# Substitutions in a minibinder against a DUF4440 protein

The target is a DUF4440 domain-containing protein from Alphaproteobacteria. The site is mainly a surface of β-strands and their adjoining loops, and an 86-residue minibinder lays its second helix across it. All structures and outcomes here are computed, and none has been checked by experiment.

Target sequence: MTPLAQAAAREVVELHAFFVEAFTGRDRDFSRAELALAPDMLMVTPEGRRVTRTQIMAGLVNAKARADFRITISDIRPVSETEQGVLLQYVEEQYRDGETSQRVSVALFEAVPGAPCGVLWHYLQETWIAD

Starting binder: MEFESDFELTPEQEELAKELAEAVIEAFGAEGVAVVYGAPDPDDPDGIQYGFFVAAPDSPRAPLYFKAQGLQVVLRLLAEEERARQ

Each design is compared with the parent sequence, meaning the best one so far. Substituted residues belong to the binder and the residues they touch belong to the target. Substitutions lie in the binder's second helix unless stated otherwise.

## F66Y + Q72H

Phe66 has no stable contact with the target, while Gln72 rests against Gln125. The design is superior by the score and becomes the parent sequence. His72 keeps Gln125 and adds Val44, and binder Arg61 gains Leu108. The flat imidazole may cover more surface than the amide, though Tyr66, still making no stable contact, could contribute indirectly.

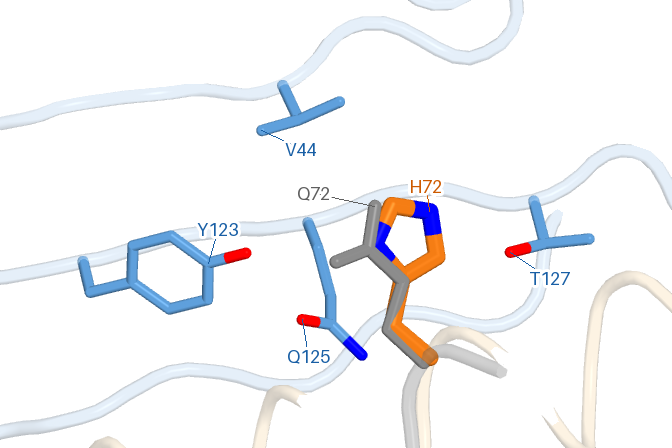
Q72H beside target Val44 and Gln125, with the old side chain gray, the new one orange and target residues blue. In every panel, a dashed line is a polar contact in that particular model; only those that persist from model to model count as bonds in the text.

## K67E

Lys67 lies against Ser80. With glutamate there, the design is far inferior by the score, and no reliable binding mode is predicted. Replacing a long cationic side chain with a shorter acid probably costs packing and may repel nearby target Glu81.

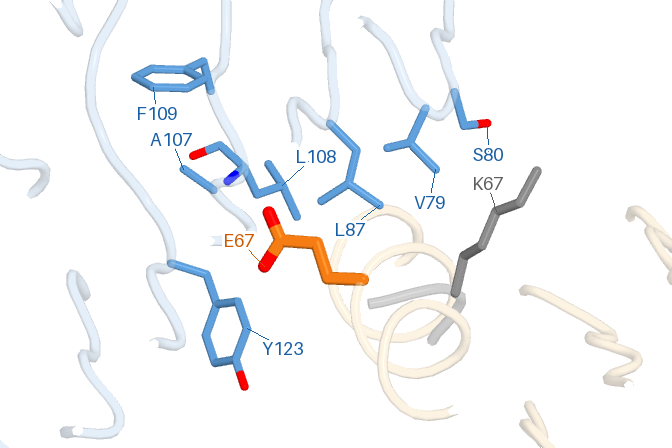
K67E overlaid on the parent's pose, near target Val79, Ser80 and Leu87.

## F52L

Phe52, in the binder's third strand, makes no lasting target contact. Leucine proves superior by the score and is carried forward. It makes none either, but binder Glu4 now hydrogen-bonds to Ser80, Pro63 meets Thr82 and Leu64 reaches Leu87, while Leu71 loses Val79 and Val106. Repacking within the binder may be adjusting how the helix sits.

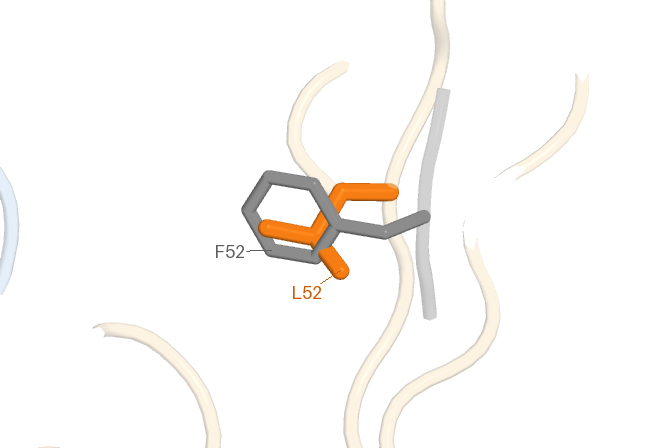
F52L, with no target residue close enough to draw.

## P63H + K67H + H72R

Pro63 touches Thr82, and His72 touches Val44 and Gln125. Lys67 now lies along Val79, Ser80 and Leu87 and hydrogen-bonds to the Val79 backbone. By the score, this combination is far inferior, and its placement is uncertain. Histidine may lack lysine's reach to that backbone, but any of the three could be responsible.

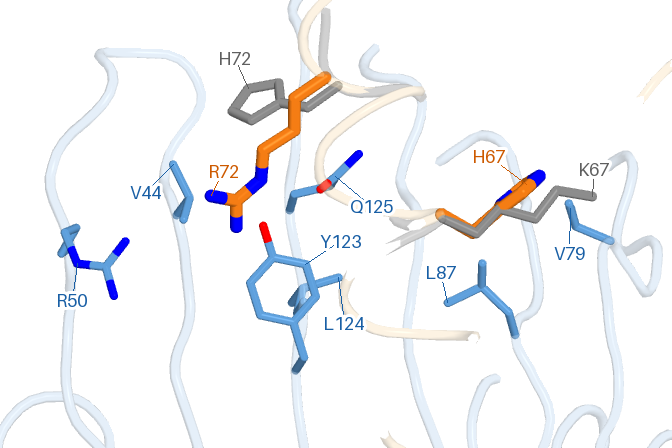
H72R and K67H overlaid on the parent's pose, near target Val44, Val79 and Gln125.

## A68M + Q86K

Ala68 sits against Leu87 and Tyr123, its backbone hydrogen-bonded to Gln125. Gln86, at the binder's tail, grazes Ala130 and Asp131. The result is far inferior by the score, with no dependable pose. Crowding by methionine in a space fitted to a methyl group seems likelier than trouble at the tail.

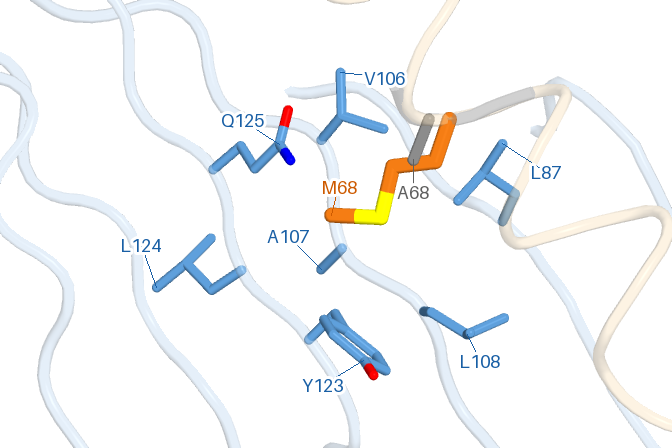
A68M among target Leu87, Val106, Tyr123 and Gln125.

## L64V + L75F

Leu64 nestles among Ser80, Glu81, Thr82, Gly85, Val86, Leu87 and Leu108, while Leu75 covers Val104 and Thr127. This pair is far inferior by the score and leaves the docking unresolved. Valine may underfill the first site, and a rigid phenyl ring may overfill the second.

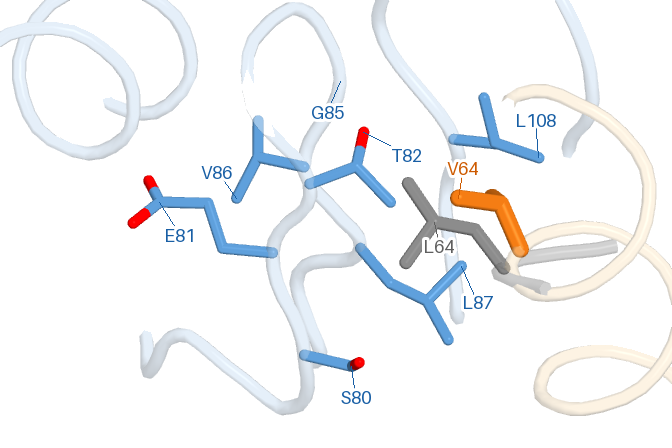
L64V overlaid on the parent's pose, near target Ser80, Val86 and Leu108.

## A68Q + Q69A + L75A

Ala68 faces Leu87 and Tyr123, Gln69 hydrogen-bonds to Tyr123, and Leu75 covers Val104 and Thr127. Changing all three gives a design far inferior by the score, without a credible pose. It plausibly combines crowding at 68, a missing hydrogen bond at 69 and lost hydrophobic burial at 75.

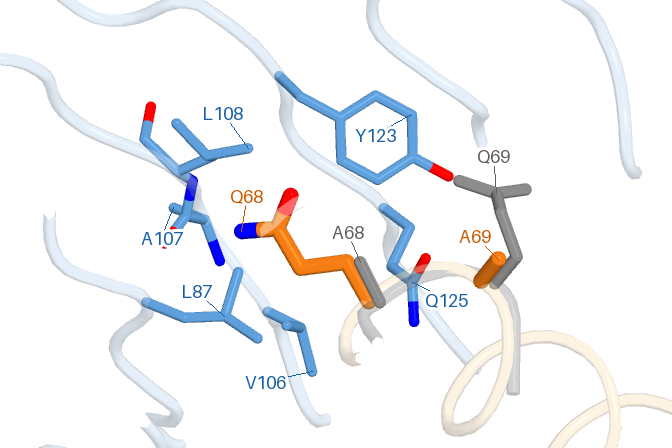
A68Q and Q69A overlaid on the parent's pose, near target Leu87 and Tyr123.

## P60Y + R61W + A68I

Pro60 makes a backbone hydrogen bond to Thr82. Arg61 forms salt bridges with Asp40 and Glu110 and leans on Leu108 and His122, and Ala68 abuts Leu87 and Tyr123. The design comes out far inferior by the score, with its orientation in doubt. Tryptophan cannot pair with the two acids, and the added bulk at 60 and 68 may compound that loss.

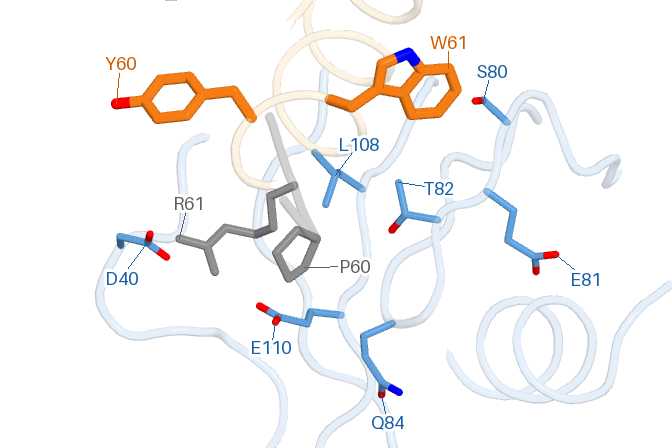
R61W and P60Y overlaid on the parent's pose, near target Asp40, Thr82 and Glu110.

## L64M + Q69M

Leu64 fills the hollow between Ser80 and Leu108, and Gln69 bonds to Tyr123. The double methionine design is far inferior by the score, and no convincing complex emerges. Methionine preserves hydrophobicity at 64 but not leucine's shape, and it lacks the amide at 69; either could matter.

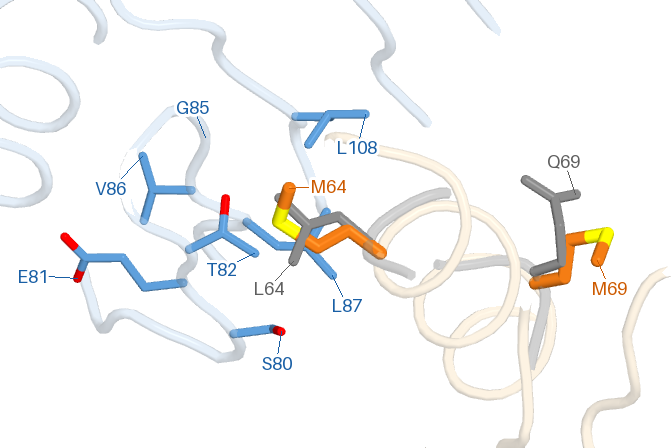
L64M and Q69M, with target Ser80, Thr82, Leu87 and Leu108.

## Q69N + L75M

Gln69 supplies a hydrogen bond to Tyr123, and Leu75 meets Val104 and Thr127. By the score, the design is far inferior, although it still docks. Asn69 only brushes Tyr123, and Met75 contacts Gln89, Val104 and Val106. Binder Leu64 loses Leu87, Lys67 loses Ser80, and Ala68 loses its bond to Gln125. The shorter amide seems unable to span the gap, and the helix may shift.

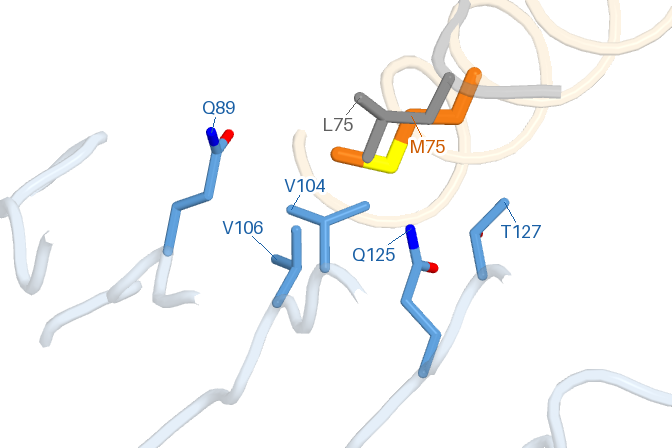
L75M near target Gln89, Val104, Val106 and Thr127.

## P60V + P63V + A68L

Both prolines contact Thr82, and Ala68 lies against Leu87 and Tyr123. These hydrophobic replacements are far inferior by the score and yield no trustworthy pose. Leucine may hold the helix off the strands, while two β-branched valines could unsettle its first turn.

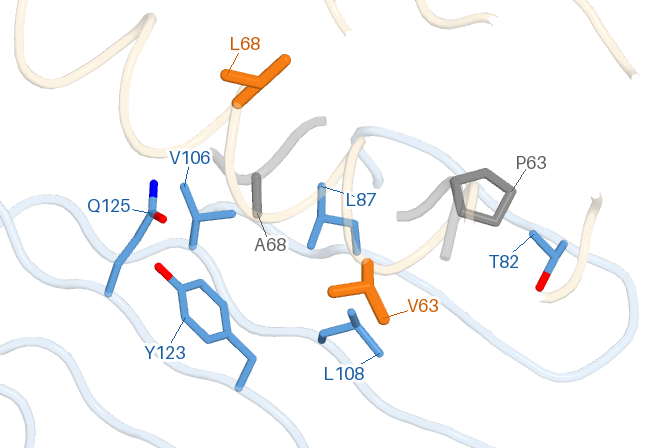
A68L and P63V overlaid on the parent's pose, near target Thr82, Leu87 and Tyr123.

## K67E + A68P + L75F

Lys67 bonds to the Val79 backbone, Ala68 sits on Leu87 and Tyr123, and Leu75 rests on Val104 and Thr127. The outcome is far inferior by the score, with no settled pose. K67E alone was enough for that in an earlier parent, and a mid-helix proline probably disrupts the backbone too.

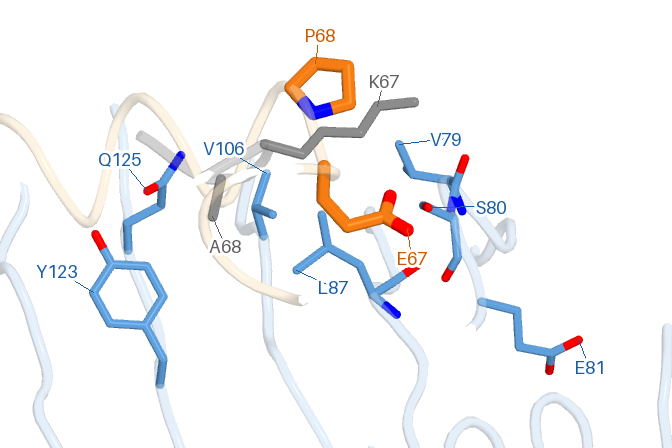
A68P and K67E overlaid on the parent's pose, near target Val79, Ser80 and Tyr123.

## P63R

Pro63 rests on Thr82. Arginine leaves the design about level by the score, so the parent sequence stays. Arg63 hydrogen-bonds to Ser80 and the Glu81 backbone, and binder Leu71 regains Val106. However, Pro60 swaps its hydrogen bond to Thr82 for packing, and Arg61 loses Leu108. The gains and losses appear to cancel.

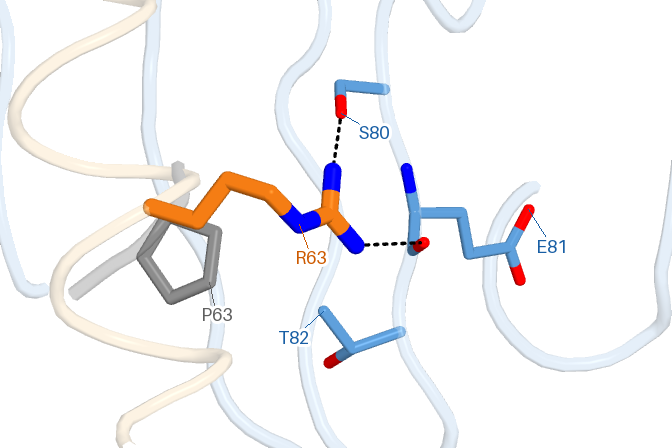
P63R beside target Ser80, Glu81 and Thr82.

## S59N + K67F + A79M

Ser59, in the loop before the helix, skims Thr82, and binder Ala79 skims Thr127 and Trp128. Lys67 holds the backbone of target Val79. This design is far inferior by the score and cannot be placed reliably. Phenylalanine has no side-chain donor for that backbone, making it the likeliest cause, though it is not isolated.

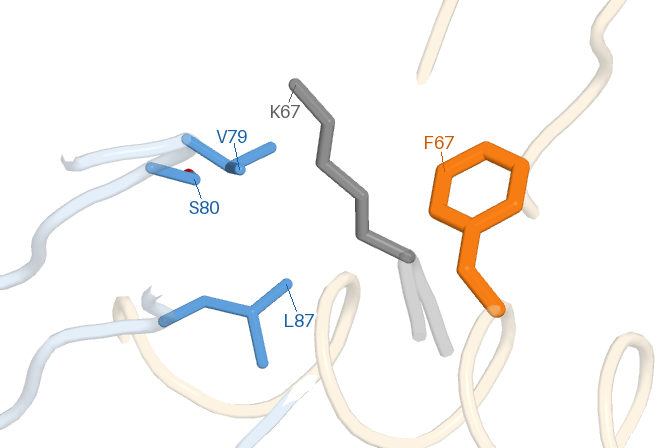
K67F overlaid on the parent's pose, near target Val79, Ser80 and Leu87.

## P60A + Q69D

Pro60 bonds through its backbone to Thr82, and Gln69 bonds to Tyr123. Together the substitutions are far inferior by the score, leaving the binding mode unclear. Aspartate may be too short for Tyr123, and alanine may loosen the start of the helix.

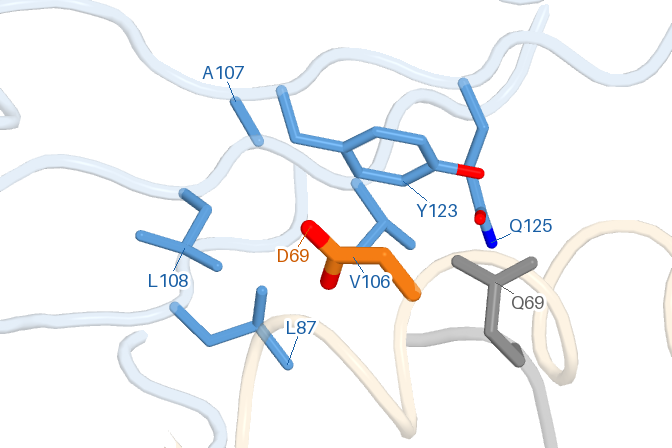
Q69D overlaid on the parent's pose, near target Tyr123 and Gln125.

## Y37F + P63R + Y65F

Tyr37, in the binder's second strand, has no persistent target contact. Pro63 touches Thr82, and Tyr65 lies against Tyr123. The design is superior by the score, and all three substitutions enter the parent sequence.

Arg63 again bonds to Ser80 and the Glu81 backbone, with the same changes at binder Pro60 and Arg61. Phe65 keeps Tyr123, and Phe37 stays off the interface. Since P63R alone made little difference, removing one or both hydroxyls probably helps, but the contacts do not show how.

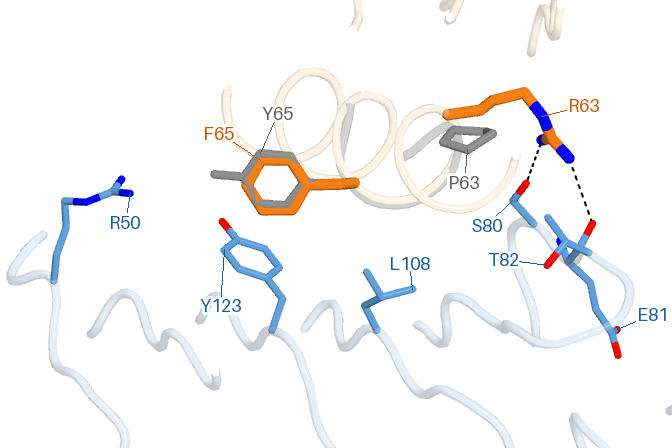
Y65F and P63R near target Ser80, Glu81 and Tyr123.

## F65R + L71M + Q86M

Phe65 lies on Tyr123. Leu71 only grazes Val79, Leu87, Val106 and Gln125, and the tail's Gln86 grazes Ala130. By the score, this design is inferior.

Arg65 gains a salt bridge to Asp40, a hydrogen bond to His122 and contact with Leu108. Met71 settles on Val79 and Val106, and Met86 on Ala130. Yet the ring contact with Tyr123 is gone, binder Arg61 loses His122 and Leu64 loses Val86. The two arginines may compete for one patch, so new contacts need not be a net gain.

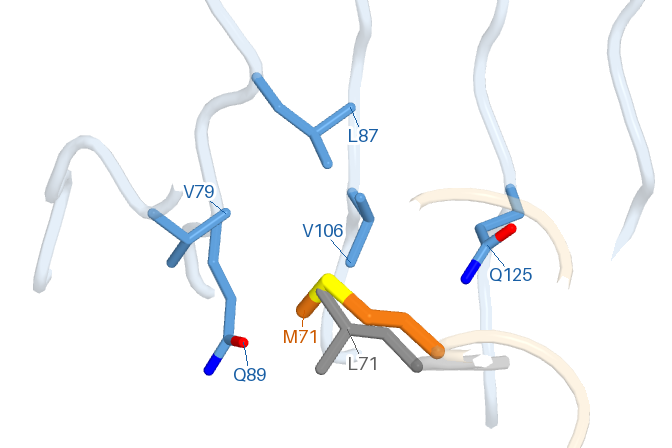
L71M near target Val79, Leu87 and Val106.

## Q69E + H72K

Gln69 bonds to Tyr123, while His72 spans Val44 and Gln125. The charged pair is far inferior by the score, with no well-defined pose. Glutamate keeps glutamine's length but loses its donor group, and lysine lacks histidine's flat face. Partly burying either charge could also be costly.

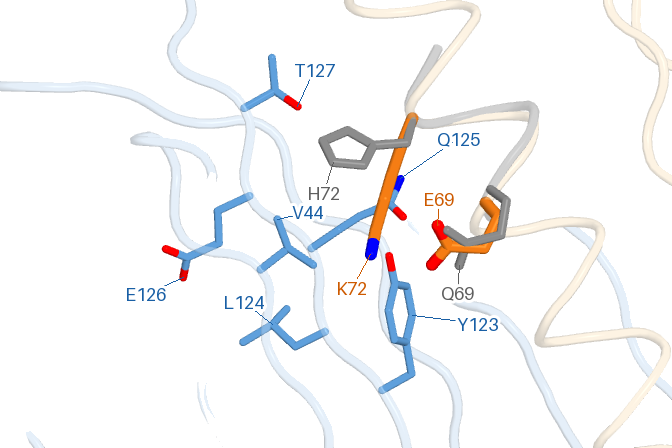
H72K and Q69E overlaid on the parent's pose, near target Val44, Tyr123 and Gln125.

## E4R + L64I

Glu4, in the binder's first strand, hydrogen-bonds to Ser80, and Leu64 occupies the neighboring hollow. The design is far inferior by the score and has no secure placement. Isoleucine's branch near the backbone may fit poorly, or Arg4 may repel binder Arg63 and Lys67 around Ser80.

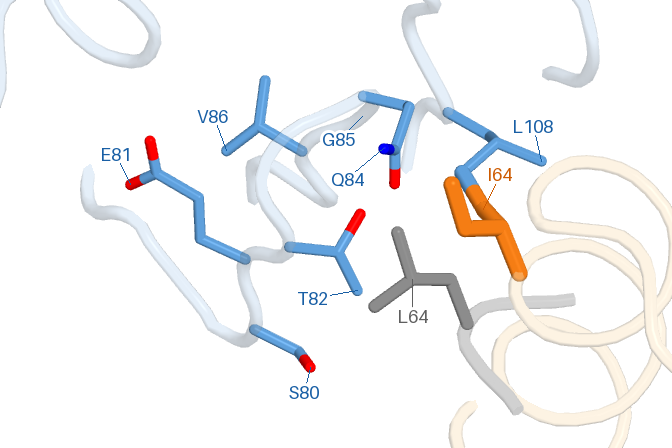
L64I among target Ser80, Thr82, Val86 and Leu108.

## The final design

The best design carries Y37F + F52L + P63R + Y65F + F66Y + Q72H. It is far superior to the starting binder by the score, and its interface is predicted with confidence.

Final binder: MEFESDFELTPEQEELAKELAEAVIEAFGAEGVAVVFGAPDPDDPDGIQYGLFVAAPDSPRARLFYKAQGLHVVLRLLAEEERARQ

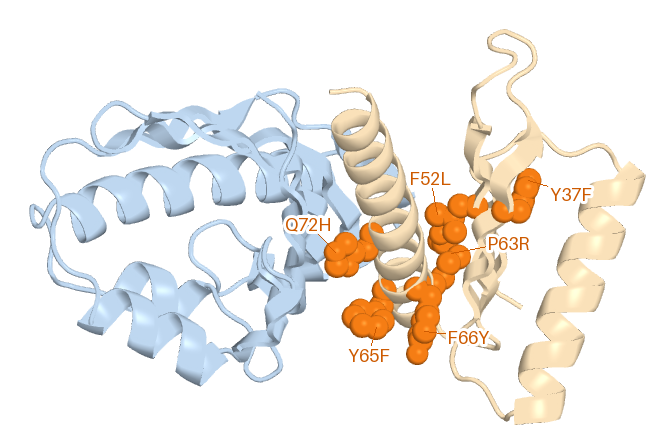
The final complex, with the target pale blue, the binder pale orange and side chains that differ from the start as orange spheres.

## What this target wants from a binder

The predictions favor a helix with a closely fitted hydrophobic face: leucine at 64 in the hollow by target Val86 and Leu108, a small alanine at 68 against Leu87 and Tyr123, and leucine at 75 over Val104. Flat rings suit 65, against Tyr123, and 72, against Val44 and Gln125.

Around that face they favor long polar side chains: binder Arg61 for the acids Asp40 and Glu110, Lys67 for the Val79 backbone, and Gln69 for Tyr123. Position 63 accepts proline or arginine, and positions off the interface are worth varying, as F52L shows.

The clearest thing to avoid is glutamate at 67. Designs that enlarge Ala68, replace Pro60 or Gln69, reshape either leucine or add arginine at 65 also fare poorly in the predictions, but those substitutions always come with others, so their individual costs remain inferences.